Scientist: The target is a thioredoxin-dependent peroxiredoxin from Bacteroidota: MNTLKKGDKAPDFKVNDQDGNSINSEDYKGKKWIVFFYPKASTPGCTAEACNLRDNYEELQKQGYELVGVSADSEKRQKNFKEKYKLPFPLLADENKEVINAFGVWGPKKFMGREFDGIHRTTFVIDETGTIVRVIDKVKTKDHAAQILD

The starting design is a 65-residue minibinder: RDLLRRFSREEIRREALYLLKKQSPGDVFDEFVQFFYEVGVIKKEEQIDEVLEQLKERVGYEYFN

The predicted pose of the binder on its target:
Amino acid sequence: MNTLKKGDKAPDFKVNDQDGNSINSEDYKGKKWIVFFYPKASTPGCTAEACNLRDNYEELQKQGYELVGVSADSEKRQKNFKEKYKLPFPLLADENKEVINAFGVWGPKKFMGREFDGIHRTTFVIDETGTIVRVIDKVKTKDHAAQILD
Amino acid sequence: RDLLRRFSREEIRREALYLLKKQSPGDVFDEFVQFFYEVGVIKKEEQIDEVLEQLKERVGYEYFN
Repeated sequence: MNTLKKGDKAPDFKVNDQDGNSINSEDYKGKKWIVFFYPKASTPGCTAEACNLRDNYEELQKQGYELVGVSADSEKRQKNFKEKYKLPFPLLADENKEVINAFGVWGPKKFMGREFDGIHRTTFVIDETGTIVRVIDKVKTKDHAAQILD
Repeated sequence: RDLLRRFSREEIRREALYLLKKQSPGDVFDEFVQFFYEVGVIKKEEQIDEVLEQLKERVGYEYFN
């Protein structure tokens, strides 16, 4: 698993959000932004993470951050997730794992004596030049905004 | 209907309690959900709530608030 690291350039991508709107990574150039990868929409940990980011959204924006969530869920699942929890940021429906693989967050997991590939919950903080300046791979889902703002 | 019958109660409880020492209950649930999709216990999003309820019953409700 080749997860991108501090100093790497954020990869280019173009993928639909929950409403079918094309989200182009080029539109974030000149802006600070946060891409957070989560395993599965509407699950308890993913919900806690997204709701924590929602609850701190005004402060994150005040510090100049745009937020984008990514998982391999369909547009319908992402839309249901966003609407149910009133999430104020786009959720990318990366069903073919283009963005997930480009950031290198798809890889081996071990659980109950079994090995399988899955999404490793990871957050990237990207500066105005498109450079990754932080990687948070030990996400505290109930306190994630604080990790970003630290 | 026991959706978790493929697993012993002891193995589920042991793994859950181990993870709960390191992670929040929500994080633990997400790890189990990814695994349950992988092994075919969960096939549709609508099954998640029932599977998690059965997981809580096996582990002990006091651990999940």

What does the site look like?

Colleague: The target offers a helix beginning at P44, G45 and C46, nonpolar side chains at F111, M112 and F116, and positive charges at K40, R77, K109 and R121. Binder helix 2 makes most of the contacts, helped by helices 1 and 3. Every structure and outcome here is predicted, with nothing measured in a lab.

Scientist: What do E11->K in helix 1 and Q34->I in helix 2 do?

Colleague: The design is computed to be about level with the start, which remains the running best. Either residue at 11 rests against target M112. Isoleucine at 34 keeps target P39 but loses target K109, whose salt bridge to binder E31 also goes, at no evident net cost.

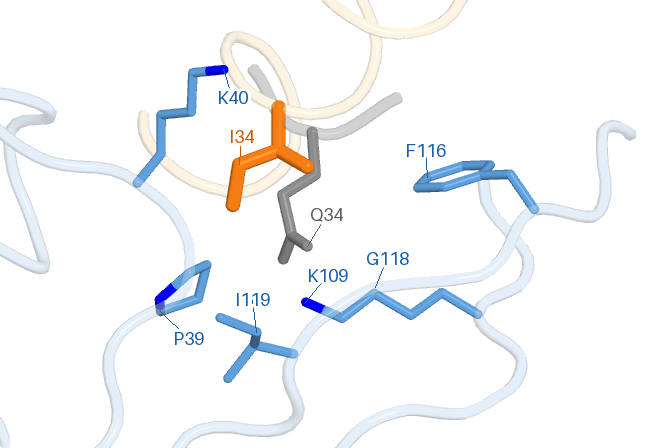
Q34->I near target P39 and K109, with the old side chain gray, the new one orange and target residues blue. In every panel, a dashed line is a polar contact in that particular model; the text follows the consensus of the predictions, so the two can differ.

Scientist: And Q34->I paired with L19->M, in helix 1?

Colleague: Again it roughly ties in silico, and the start stays. Methionine, nonpolar like leucine, preserves the contact with target F111, while binder I34 again reaches only target P39.

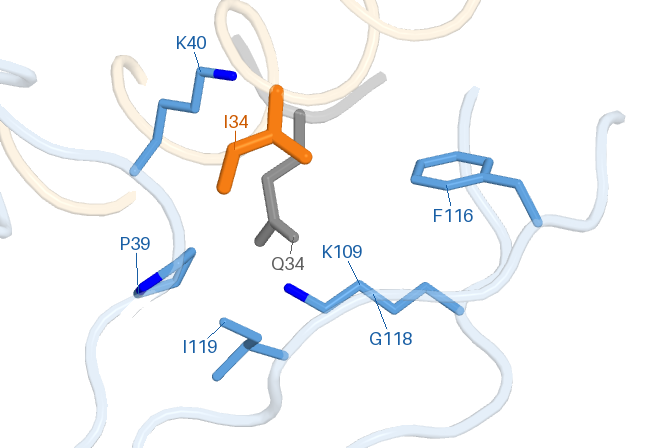
Q34->I among target P39, K109, F116 and I119.

Scientist: How about Y37->F in helix 2 with Y61->N in a loop?

Colleague: The pair is computed to be neutral and is not kept. Phenylalanine lies against target K40 as tyrosine does, suggesting the hydroxyl is dispensable. Neither residue at 61 has a consistent contact with the target.

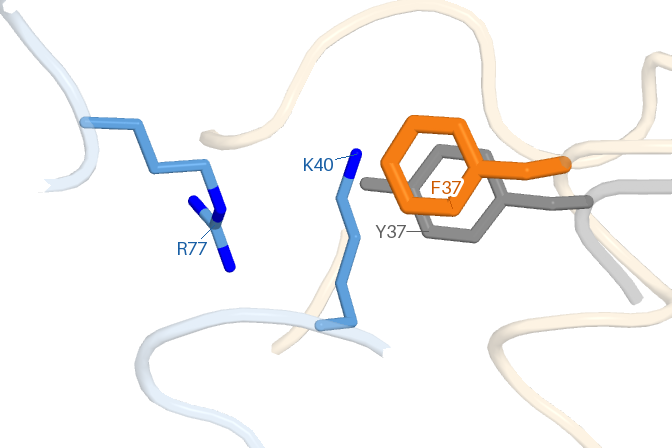
Y37->F beside target K40 and R77.

Scientist: What if helix 2 takes E31->S and E38->A?

Colleague: That design about matches the start in silico and does not replace it. Serine gives up the salt bridge to target K109 but still meets target F111, and alanine still meets target F116. Neither negative charge seems essential here.

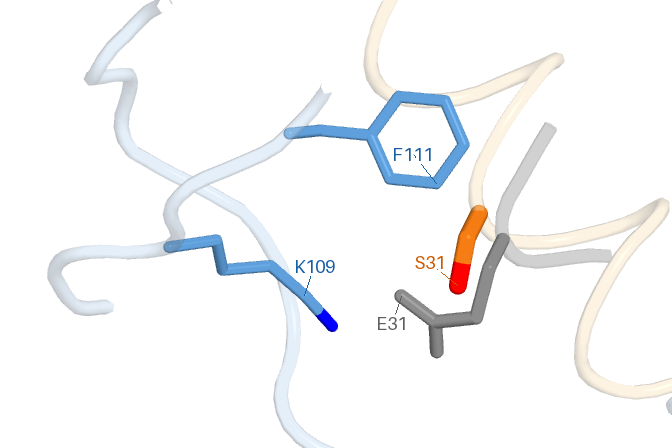
E31->S with target K109 and F111.

Scientist: On the same helix, what about F35->I and V39->Y?

Colleague: They underperform in silico and are dropped. Binder F35 spans target F111, M112, R114 and F116, whereas isoleucine reaches only the phenylalanines. Position 39 touches target R114 either way. A broad ring probably fills this patch better than a short branched chain, though the tyrosine may share the blame.

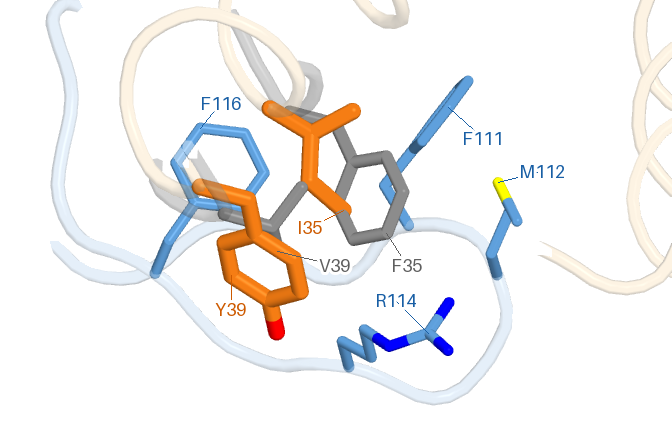
F35->I and V39->Y against target F111, M112, R114 and F116.

Scientist: What comes of Q34->E together with E45->D, in helix 3?

Colleague: This design outperforms the start in silico and becomes the running best. Binder E34 takes over the salt bridge to target K109 from binder E31 and adds contact with target F116. Binder D45 pairs with both target K40 and R77, where the longer glutamate pairs only with the arginine. Both acids complement nearby charges, but this comparison cannot divide the credit.

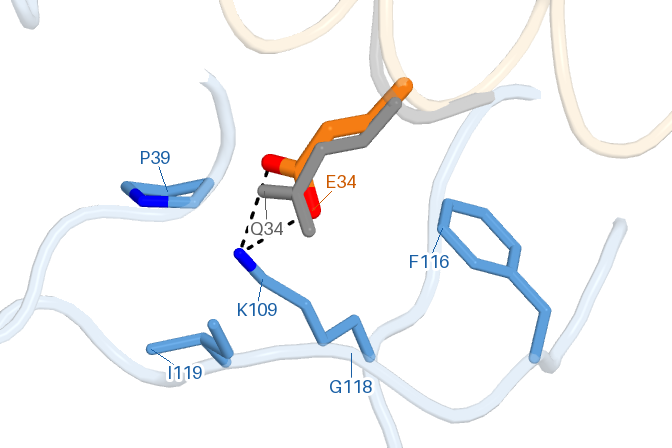
Q34->E near target P39, K109 and F116.

Scientist: From there, what do D30->H and Y37->Q do in helix 2?

Colleague: They are computed to be strongly unfavorable, so neither stays. Binder D30 hydrogen-bonds to target T43 and the backbone of target G45 and C46, and forms a salt bridge with target R121. A carboxylate suits the exposed amide groups where a helix begins. Histidine merely leans on target P44, glutamine at 37 trades target K40 for T43, and the binder shifts. Losing the aspartate's network is a likely cause, though not an isolated one.

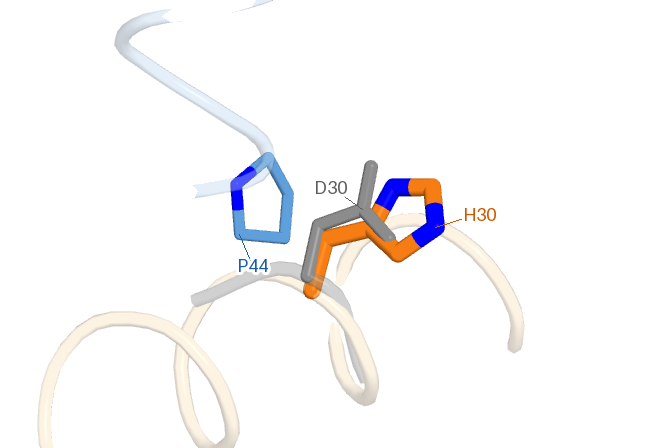
D30->H near target P44, with the old binder overlaid on the new pose.

Scientist: And G26->R with E31->I, also in helix 2?

Colleague: The design underperforms the running best in silico and is set aside. Binder G26 makes a backbone hydrogen bond with target G45. Arginine loses it, lying on target P44 and bringing positive charge near target K142. Position 31 keeps its contact with target F111, so the arginine looks the likelier problem.

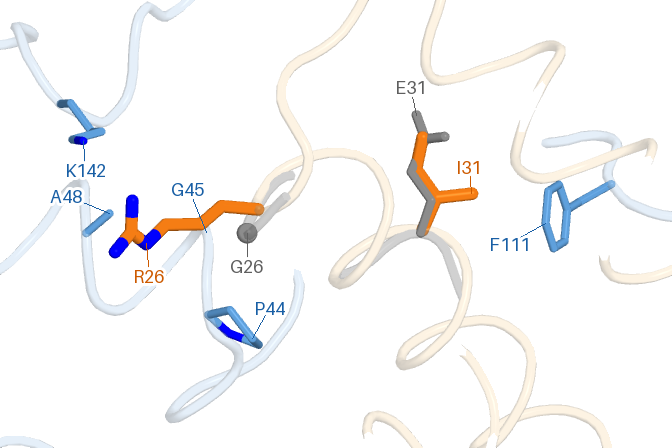
G26->R and E31->I with target P44, G45, F111 and K142.

Scientist: What does D45->S do alone?

Colleague: It is computed to be unfavorable, and aspartate stays. Serine only grazes target R77, and the salt bridges to target K40 and R77 vanish. That suggests negative charge matters at this spot.

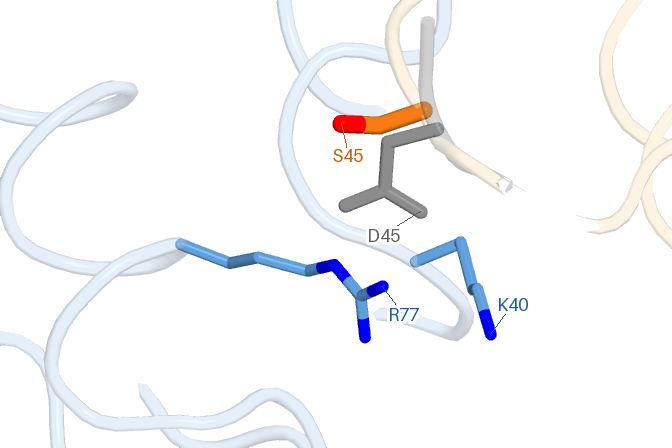
D45->S beside target K40 and R77.

Scientist: How do E15->L in helix 1 and F29->W in helix 2 fare?

Colleague: They underperform by a wide margin in silico and are discarded. Binder E15 sits against target M112, while leucine only brushes that residue and target F111. Tryptophan still meets target P44, but the backbone bond from binder G26 to target G45 is lost. The larger ring may displace helix 2, although either change could be responsible.

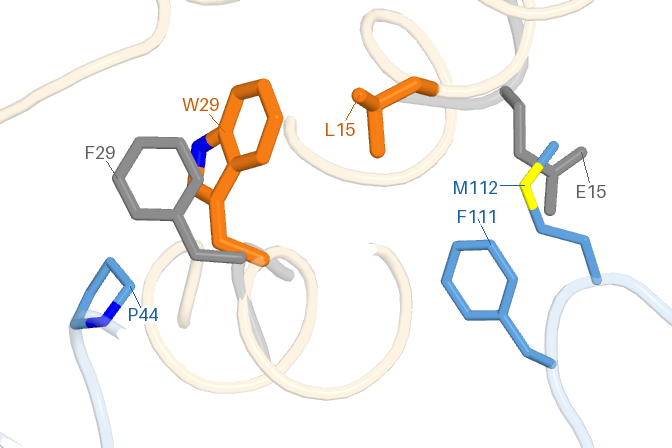
E15->L and F29->W near target P44, F111 and M112, with the old binder overlaid on the new pose.

Scientist: What about E11->Q and D30->S?

Colleague: The pair is computed to be unfavorable, leaving the running best in place. Glutamine at 11 retains target M112. Serine at 30 still hydrogen-bonds to the backbone of target G45, but loses target T43, C46 and R121. A neutral hydroxyl apparently does only part of the carboxylate's job.

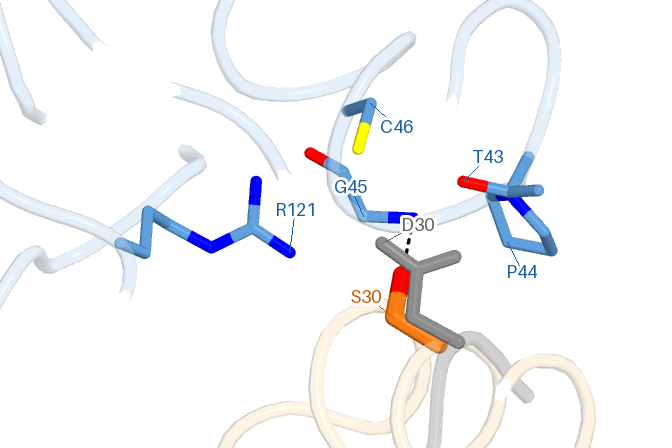
D30->S with target T43, G45, C46 and R121.

Scientist: Suppose helix 2 takes D27->L and Y37->G?

Colleague: That design underperforms heavily in silico and is not kept. Beforehand, binder D27 hydrogen-bonds to target T141 and binder Y37 lies against target K40. The variant cannot be placed reliably, so there are no new contacts to interpret. Leucine's side chain cannot make that bond, and glycine removes a ring and may loosen the helix, but these are only possible causes.

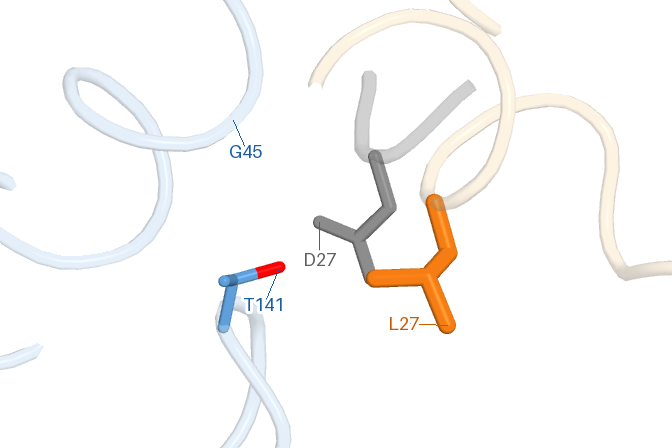
D27->L near target G45 and T141, with the variant overlaid on the earlier design's pose.

Scientist: And E34->Q, restoring the starting residue?

Colleague: It outperforms in silico, giving a new running best. Glutamine gives up the salt bridge to target K109 but hydrogen-bonds to the backbone of target I119, while binder E31 pairs with the lysine again. An amide can donate a hydrogen bond where a carboxylate cannot, which may explain the preference. This design differs from the start only by E45->D, so that change is also computed to be favorable by itself.

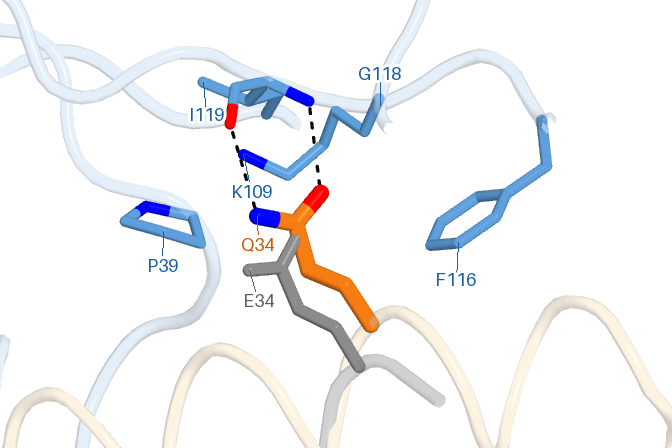
E34->Q among target P39, K109 and I119.

Scientist: What happens with F32->M, in helix 2?

Colleague: It underperforms in silico, so phenylalanine remains. Methionine still touches target F111, but binder E31 loses that contact, binder F29 leaves target P44, and binder D27 swaps target T141 for R121. The rigid ring may help seat the whole helix.

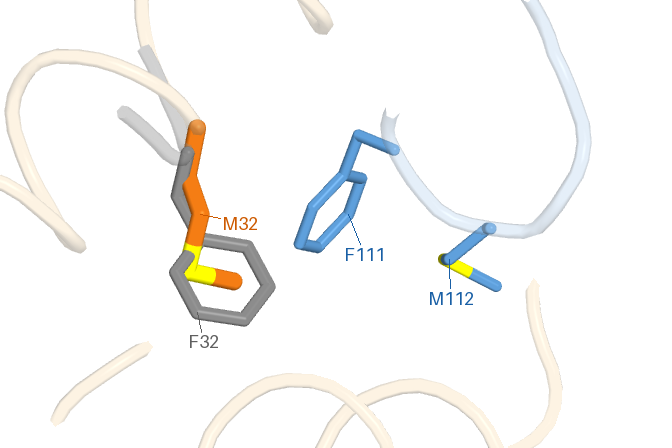
F32->M beside target F111 and M112.

Scientist: How about E15->L with G26->H?

Colleague: The combination is computed to be highly unfavorable and is dropped. Leucine scarcely reaches target M112. Histidine lies against target P44 and G45 without glycine's backbone bond. As with arginine, a side chain at 26 may prevent close approach, but neither change is tested alone.

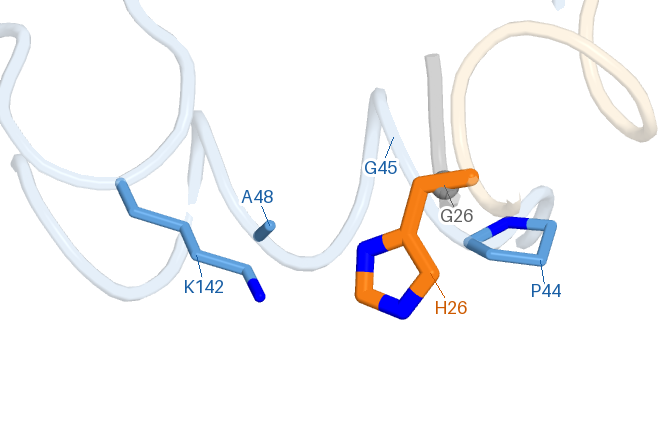
G26->H near target P44, G45 and K142.

Scientist: What do L19->Q and E38->A give?

Colleague: They outperform the running best in silico, and both carry forward. Positions 19 and 38 keep their contacts with target F111 and F116, respectively. Elsewhere, binder F7 reaches target M112, and binder E15 gains contact with target F111 and a hydrogen bond to the backbone of target M112. Helix 1 may settle more snugly. E38->A is also part of an earlier neutral pair, so its own share is unclear.

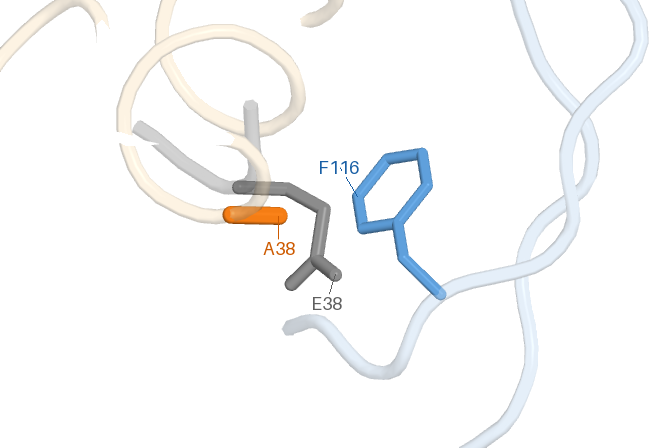
E38->A beside target F116.

Scientist: And E15->D with Q34->R?

Colleague: This design underperforms severely in silico, and the running best stands. Aspartate still touches target M112 but loses the bond to its backbone and the contact with target F111, perhaps for lack of reach. Arginine forfeits glutamine's packing and its bond to target I119, and puts a positive charge by target K109, where repulsion is plausible.

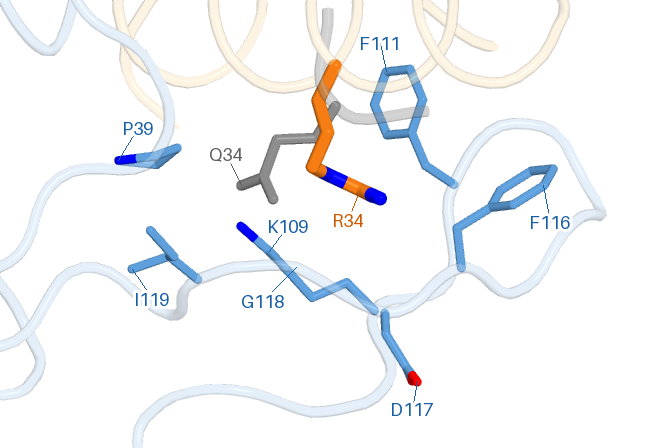
Q34->R among target P39, K109, F116 and I119.

Scientist: What about S24->T, in the loop before helix 2, with F29->Q?

Colleague: The pair is computed to be favorable and joins the running best. Serine at 24 skims target T141 and K142, and threonine skims only the former. Glutamine at 29 rests on target P44 as phenylalanine does. These contacts do not explain the gain.

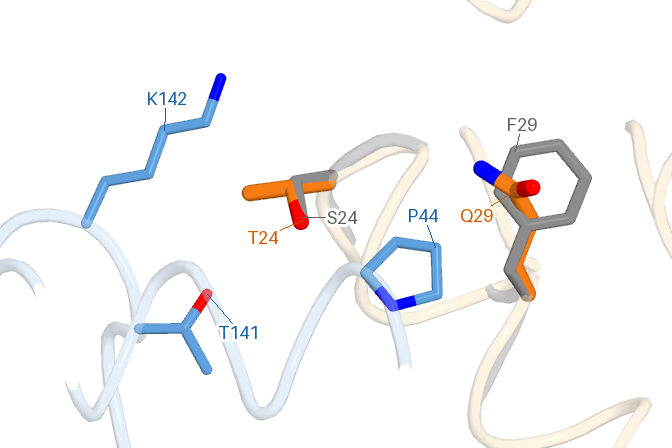
F29->Q and S24->T with target P44, T141 and K142.

Scientist: Which design is best overall?

Colleague: That one, carrying L19->Q, S24->T, F29->Q, E38->A and E45->D. It far outperforms the start in silico, with a confidently predicted interface. Its sequence is: RDLLRRFSREEIRREALYQLKKQTPGDVQDEFVQFFYAVGVIKKDEQIDEVLEQLKERVGYEYFN

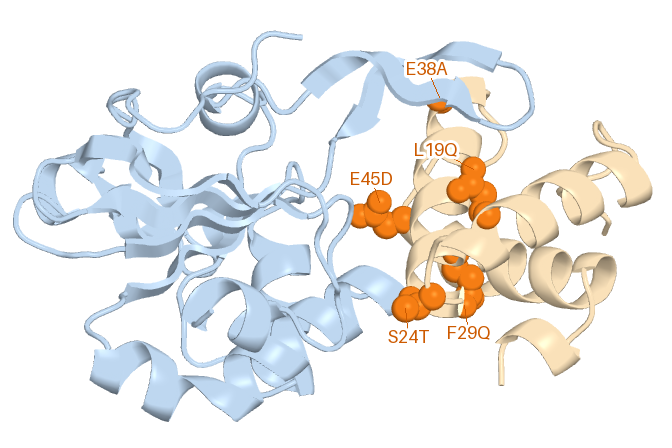
The final complex, with the target pale blue, the binder pale orange and side chains that differ from the start as orange spheres.

Scientist: So what does this target want from a binder?

Colleague: The predictions favor glycine at 26 and aspartate at 30 against the target helix at G45 and C46, with the aspartate also reaching target R121. They favor phenylalanines at 32 and 35 on the patch around target F111, glutamine at 34 for the backbone of target I119, and aspartate at 45 between target K40 and R77. Glutamate at 15, aspartate at 27 and an aromatic ring at 37 also look worth keeping, though, as for 26, 30 and 35, the evidence comes from paired changes. Binder positions 19 and 29 accept glutamine, and alanine suffices at 38. The predictions argue against bulk at 26, tryptophan at 29, removing the acids at 30 or 45, and positive charges near target K109 or K142.